Scientist: The target is a transcriptional regulator from Actinomycetes, possibly one domain of it: MALRGGTRFVVRFEDVFPAGCALVPESMGEVEDYDEKTGRRSPAKDKVTGQRVWQVRVMDLDPELGKRSRETTVKISADYQPVPPTGAPFEAVEFDGMTVTPYVSNNGRMAYSLRATGLRAPAGVTKKAAA

The starting nanobody, numbered sequentially along its chain, is: EVQLVESGGGVVQPGRSLRLSCAASGFILRLRTMHWVRQAPGKGLEWIGWIIRRGRPYYNPSLKSLVTISRDDSTNTLYLQMNSLRAEDTAIYYCARPPGYLSSNELAYWGKGTLVTVSS

Predicted complex (target, then binder):
């Protein structure tokens, strides 16, 4: 595992979102690489796992956050597009296999990059089977 | 009011050790993620490491053998232990806290910093 320029620190969901989070509707999408010279797009791959990369926006439900700090992006490394447990707008979710990467942004400020390996219904809530 | 006050900086000889303190007030330190960050003269910010709300520290890989982050919940104080100091460790050292937990994109609360000068 490369430790320079992007170390992924393993964390629990509750370390990132102790108040939980809600999915922003219609924000799930595949991350693609874009080649400016050719105009071509191709699926991005996770440099560590080799899997495809998806991203989704979430609202952090922490009541102490202001509006501009509440919405953030989680990237998900998975072979298939993650499926929200219920599909309801702004449904509460939790993320599996979370990591955080601290980095210095283009503005010279500290920031975080959030990654996961999947998403699930919150603890104590069971996704109902279609049968 | 959230306040962070760093102390323990000064002039030290190369190869020596130094422990910095960050006194926190206005919040319960063990319930928050805290960072140590430094800025050498003429350089950008360098992340040293963090201690998450469960009390487990994580470090910049380039520094992890040289630094230790800890806290004392009874005094609401964060510490940075630095060993085998070198001239390139000369910097202003800051403790900092994000507005939330690990989902925030920036550090909102900073101390004024404490200067460490490593010189013969």
């Amino acid at each position: 595992m490369a430790l320079r320029g992007g170390t992924r620190f393993v964390v629990r969901f509750e370390d990132v979102f102790p108040a939980g989070c809600a999915l922003v509707p219609e924000s799930m999408g595949e991350v693609e690489d874009y080649d400016e010279k050719t105009g071509r797009r191709s699926p991005a791959k996770d440099k560590v796992t080799g899997q495809r990369v998806w991203q989704v926006r979430v609202m952090d439900l922490d009541p102490e956050l202001g509006k501009r700090s509440r919405e953030t992006t989680v990237k998900i490394s998975a072979d298939y597009q993650p499926v929200p447990p219920t599909g309801a707008p702004f449904e509460a979710v939790e993320f599996d296999g979370m990591t955080v990467t601290p980095y210095v942004s283009n503005n010279g400020r500290m920031a975080y990059s959030l990654r996961a390996t999947g998403l699930r219904a919150p603890a104590g809530v069971t996704k109902k089977a279609a049968a | 009011e959230v306040q962070l006050v760093e102390s323990g900086g000064g002039v030290v000889q190369p190869g020596r050790s130094l422990r910095l303190s960050c006194a926190a007030s206005g919040f319960i330190l063990r319930l928050r993620t805290m960072h140590w960050v430094r800025q050498a003269p003429g350089k950008g910010l360098e992340w040293i490491g963090w201690i998450i709300r469960r009390g487990r520290p994580y470090y910049n890989p380039s520094l992890k053998s040289l630094v230790t982050i800890s806290r004392d919940d009874s005094t609401n104080t964060l510490y940075l232990q630095m060993n085998s100091l070198r001239a390139e460790d000369t910097a202003i050292y800051y403790c900092a806290r994000p507005p939330g937990y690990l989902s925030s994109n920036e550090l909102a609360y900073w101390g004024k910093g404490t200067l460490v000068t490593v010189s013969s």

Colleague: All structures and binding effects here are predicted by computation, not measured.

Scientist: The first trial is R54L in CDR2, replacing an arginine that lies near the target's R12, another positive charge. What happens?

Colleague: Predicted binding is essentially unchanged, so the starting design remains the template, our best so far. Leucine removes the like-charge pairing but finds no lasting partner, which may be why nothing is gained.

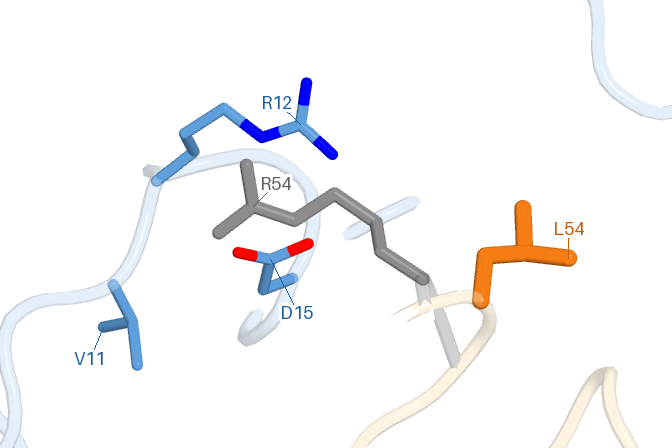
R54L is shown near target V11, R12 and D15, with the old side chain gray, the new one orange and target residues blue. The close-ups each come from a single predicted structure, whose polar contacts are dashed; some don't hold up in repeat predictions, and the text doesn't count them.

Scientist: What about I52K, also in CDR2? That isoleucine only grazes the target's D15.

Colleague: It is expected to hurt. Lysine could in principle pair with aspartate, but the variant has no reliable placement on the target. Perhaps the position needs a nonpolar side chain.

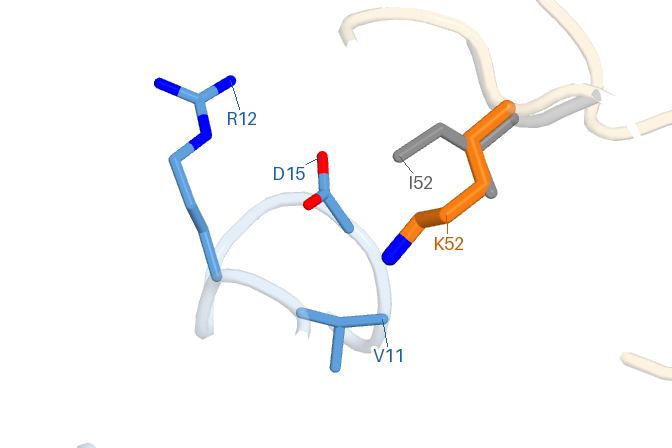
I52K is overlaid on the template's pose beside target V11, R12 and D15.

Scientist: Next, R54W comes with G100M. The arginine is near target R12, and the CDR3 glycine brushes target D62 and L65.

Colleague: The modelled interaction gets weaker, and the new contacts are uncertain. Added bulk may be hard to accommodate, but neither replacement can be blamed individually.

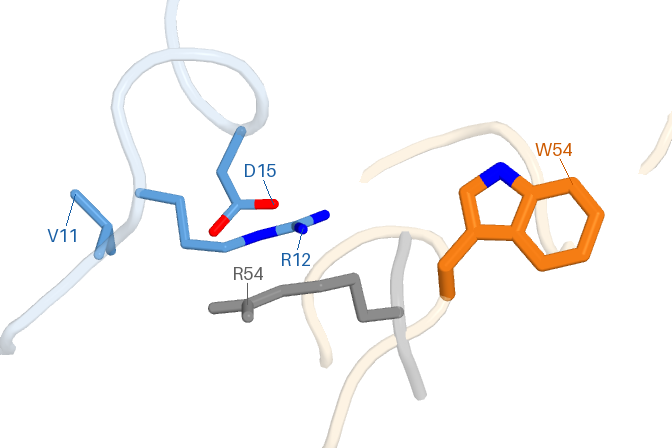
R54W is overlaid on the template's pose near target V11, R12 and D15.

Scientist: And W50Y with G100Y? The CDR2 tryptophan rests against target F9, V100, P102 and Y112, while the glycine skims target D62 and L65.

Colleague: This pair is predicted to diminish binding, and no dependable bound structure emerges. Tyrosine might cover the hydrophobic patch less fully at position 50 or crowd the loop at 100. Both trials replacing G100 lose ground, though neither isolates it.

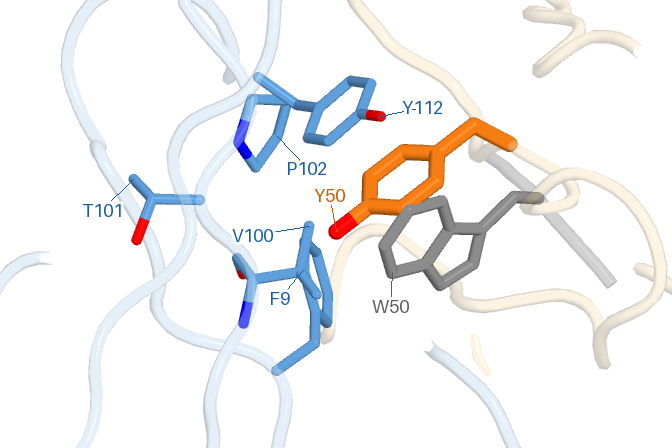
W50Y is shown with target F9, V100, T101, P102 and Y112.

Scientist: In CDR3, S104 has only glancing contact with target L65 and Y112. How does S104I fare?

Colleague: It is expected to enhance affinity, and this variant becomes the template. Isoleucine lies against target L65 and R70, probably burying more nonpolar surface than serine can. Elsewhere, binder P99 meets target R68, binder N105 meets target A111, and binder E106 switches its salt bridge from target R109 to R68.

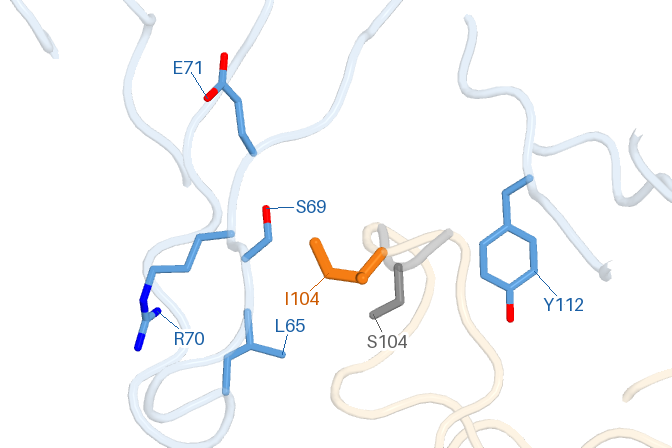
S104I is shown among target L65, S69, R70, E71 and Y112.

Scientist: Nearby, the binder's L102 sits against target D15 and V16. What does L102E do?

Colleague: The modelled interaction gets much weaker, with no trustworthy binding geometry. A likely reason is that glutamate gives up hydrophobic packing while bringing a negative charge toward the target's D15. Leucine stays.

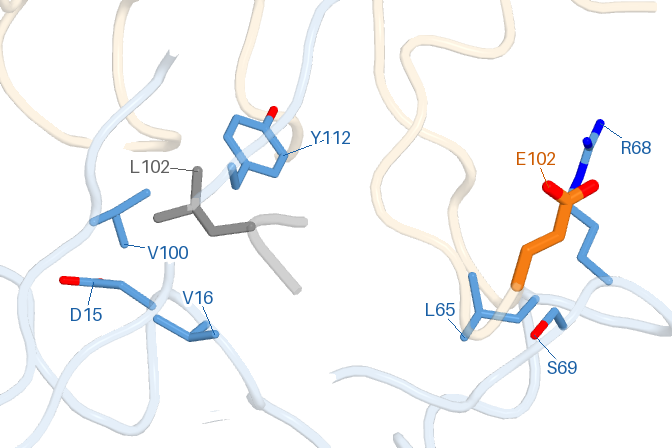
L102E is overlaid on the template's pose among target residues including D15, V16, V100 and Y112.

Scientist: Back in CDR2, Y58 leans on the target's F9. What about Y58F?

Colleague: Expected affinity holds about level, so the template keeps tyrosine. Phenylalanine still meets F9, suggesting that the hydroxyl adds little. The salt bridge between binder E106 and target R68 disappears without evident cost.

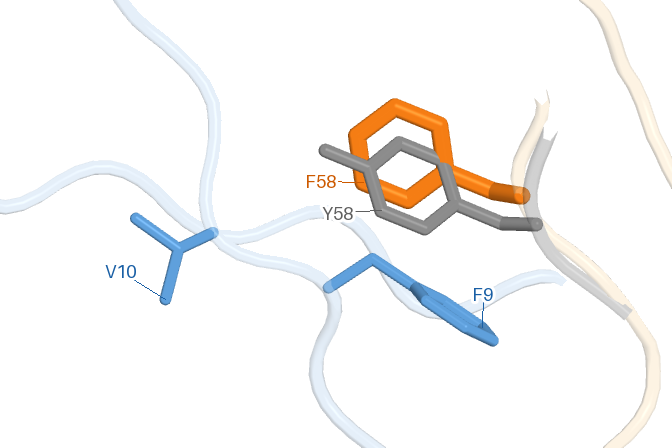
Y58F is shown beside target F9 and V10.

Scientist: Y109N changes a CDR3 tyrosine that hydrogen-bonds to the target's R68. What is the prediction?

Colleague: It is expected to reduce affinity sharply, and the variant cannot be positioned with confidence. Asparagine can form hydrogen bonds too, but it is probably too short to reach R68, and it offers no ring for the arginine to lie against.

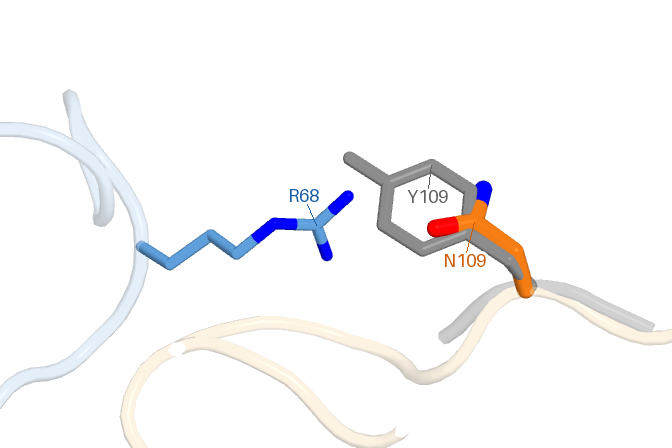
Y109N is overlaid on the template's pose next to target R68.

Scientist: The template's I104 contacts target L65 and R70. How does I104V compare?

Colleague: That replacement is expected to hurt, so isoleucine stays. Valine keeps target L65 but touches S69 instead of R70. Binder L102 gains target V11, while binder E106 loses its bridge to target R68. In this template, isoleucine's extra reach seems useful.

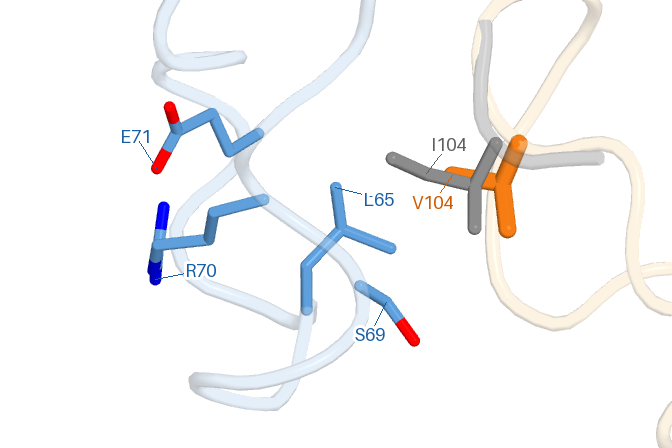
I104V is shown with target L65, S69, R70 and E71.

Scientist: And the same exchange in CDR2, I52V? In the current template, that isoleucine rests on target D15.

Colleague: It is predicted to diminish binding greatly, leaving the bound arrangement unresolved. That contact hardly explains such a cost for one carbon. Since lysine also fares poorly, isoleucine's exact shape may support the loop.

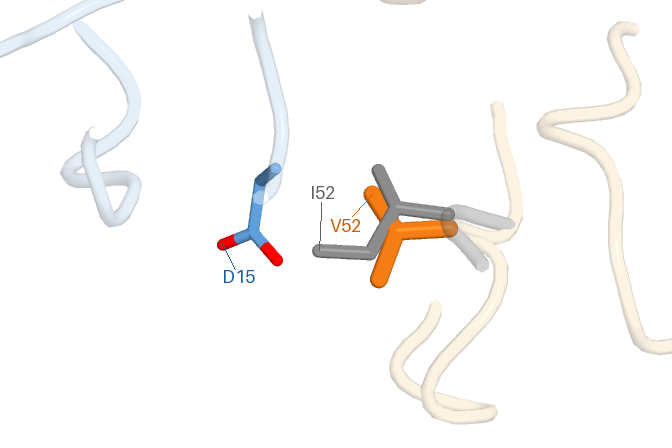
I52V is overlaid on the template's pose beside target D15.

Scientist: This trial combines N105L and L107F in CDR3. The asparagine contacts target A111 and Y112, and the leucine at 107 contacts target M110.

Colleague: The modelled interaction gets much stronger, and both replacements enter the template. L105 spans target M110, A111 and Y112, whereas F107 merely brushes target R68 and S69. Binder L102 gains target V11, and binder W110 gains target M110. Meanwhile, binder P99 and E106 lose target R68, and binder I104 loses target L65. Better hydrophobic coverage of the target's strand is a plausible cause, but the credit belongs to the pair.

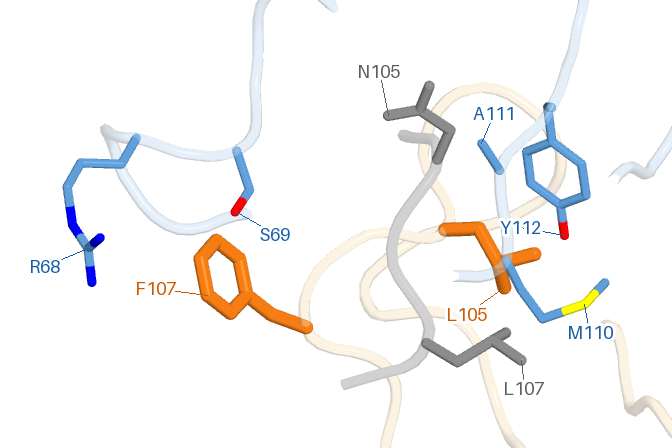
N105L and L107F are shown with target R68, S69, M110, A111 and Y112.

Scientist: What about Y59I together with I104V? The CDR2 tyrosine grazes target F9, and I104 now lies against target S69 and R70.

Colleague: There is no appreciable change in predicted binding, and neither is carried forward. I59 still only grazes F9, and V104 keeps S69. Binder P61 picks up target T7, and binder P99 picks up target S69. Valine may be better tolerated in this template, or Y59I may offset its cost.

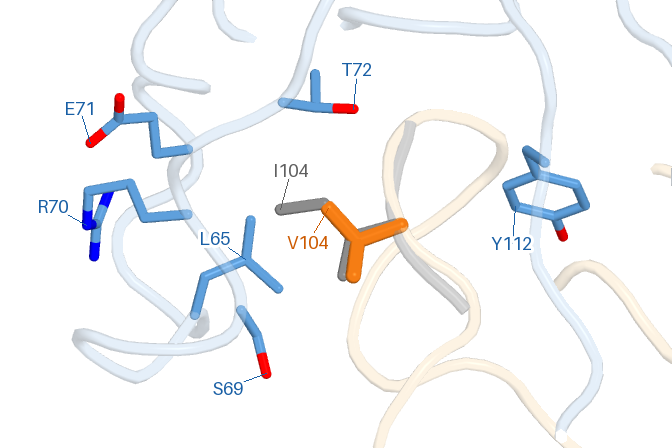
I104V is shown among target L65, S69, R70, E71, T72 and Y112.

Scientist: Y58D puts an aspartate where the binder's tyrosine meets target F9. What follows?

Colleague: It is predicted to boost binding and joins the template. Aspartate still touches F9, and binder R56 gains a hydrogen bond to the backbone of target V10. With phenylalanine neutral and aspartate favored, a ring seems unnecessary here. The smaller, acidic side chain may help position R56.

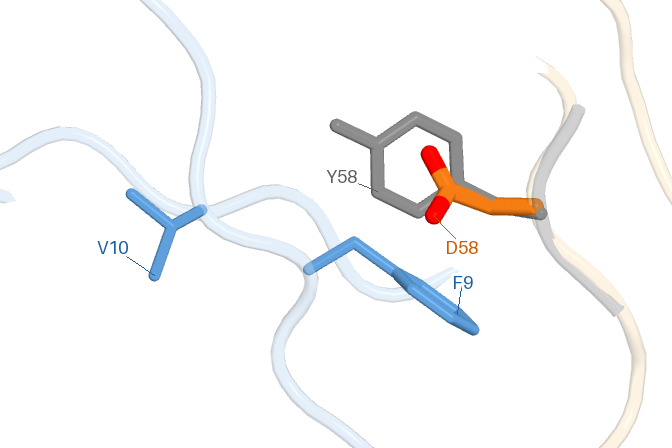
Y58D is shown next to target F9 and V10.

Scientist: I104S returns to the starting serine, where isoleucine now contacts target R70. How does that go?

Colleague: The modelled interaction stays about as strong, and the template retains isoleucine. Serine only skims target S69 and Y112, while binder V37 gains target M110 and binder P99 gains target S69. Position 104 appears to matter less after the intervening replacements, perhaps because other contacts now hold the loop.

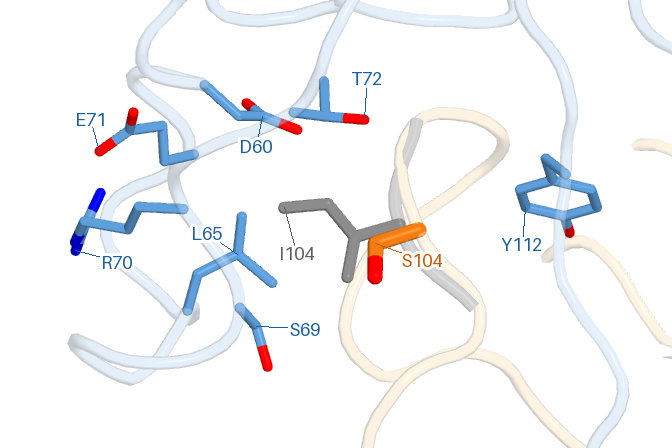
I104S is shown with target residues including L65, S69, R70 and Y112.

Scientist: In CDR1, R32 forms a salt bridge with the target's E64. What does R32I do?

Colleague: It is expected to hurt badly, and no credible complex is predicted. Isoleucine has neither the charge nor the length to pair with E64, which suggests that this bridge is an important anchor.

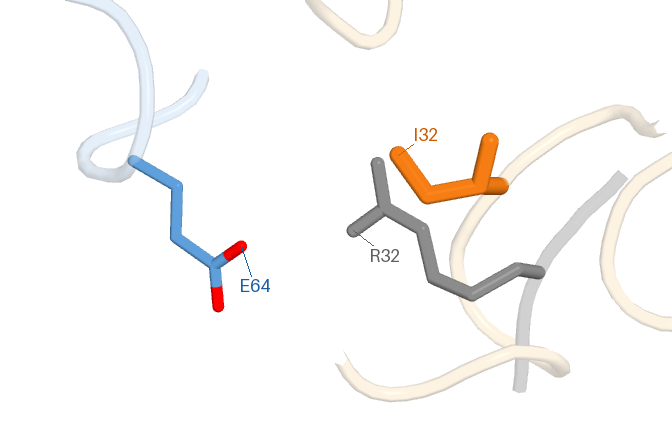
R32I is overlaid on the template's pose near target E64.

Scientist: Which design ranks best overall?

Colleague: The one carrying Y58D, S104I, N105L and L107F has a confidently modelled interface and is predicted to bind far more strongly than the start: EVQLVESGGGVVQPGRSLRLSCAASGFILRLRTMHWVRQAPGKGLEWIGWIIRRGRPDYNPSLKSLVTISRDDSTNTLYLQMNSLRAEDTAIYYCARPPGYLSILEFAYWGKGTLVTVSS

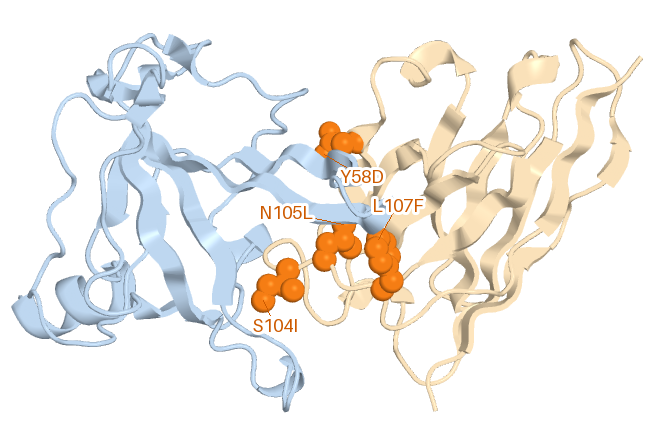
The final complex is shown with the target pale blue, the binder pale orange and side chains that differ from the start as orange spheres.

Scientist: So what does this target want from a binder?

Colleague: The predictions favor a hydrophobic center. Binder W47 and W50 together cover target F9, V100, P102 and M110. Binder L102 fits among target V11, D15, V16, V100 and Y112, and binder L105, favored together with F107, lies along target M110 to Y112.

Around that center, they favor polar partners with enough reach: arginine at 32 for target E64 and tyrosine at 109 for target R68. Binder H35 and S103 also hydrogen-bond to target Y112 and D60, respectively, though no trial varies them. Aspartate is preferred at 58 and isoleucine at 52, while the advantage of isoleucine at 104 depends on the surrounding sequence.

The predictions argue against a negative charge at 102, losing the charge at 32, or shortening 52 or 109. Bulky replacements for G100 also look unfavorable, although they appear only alongside other changes.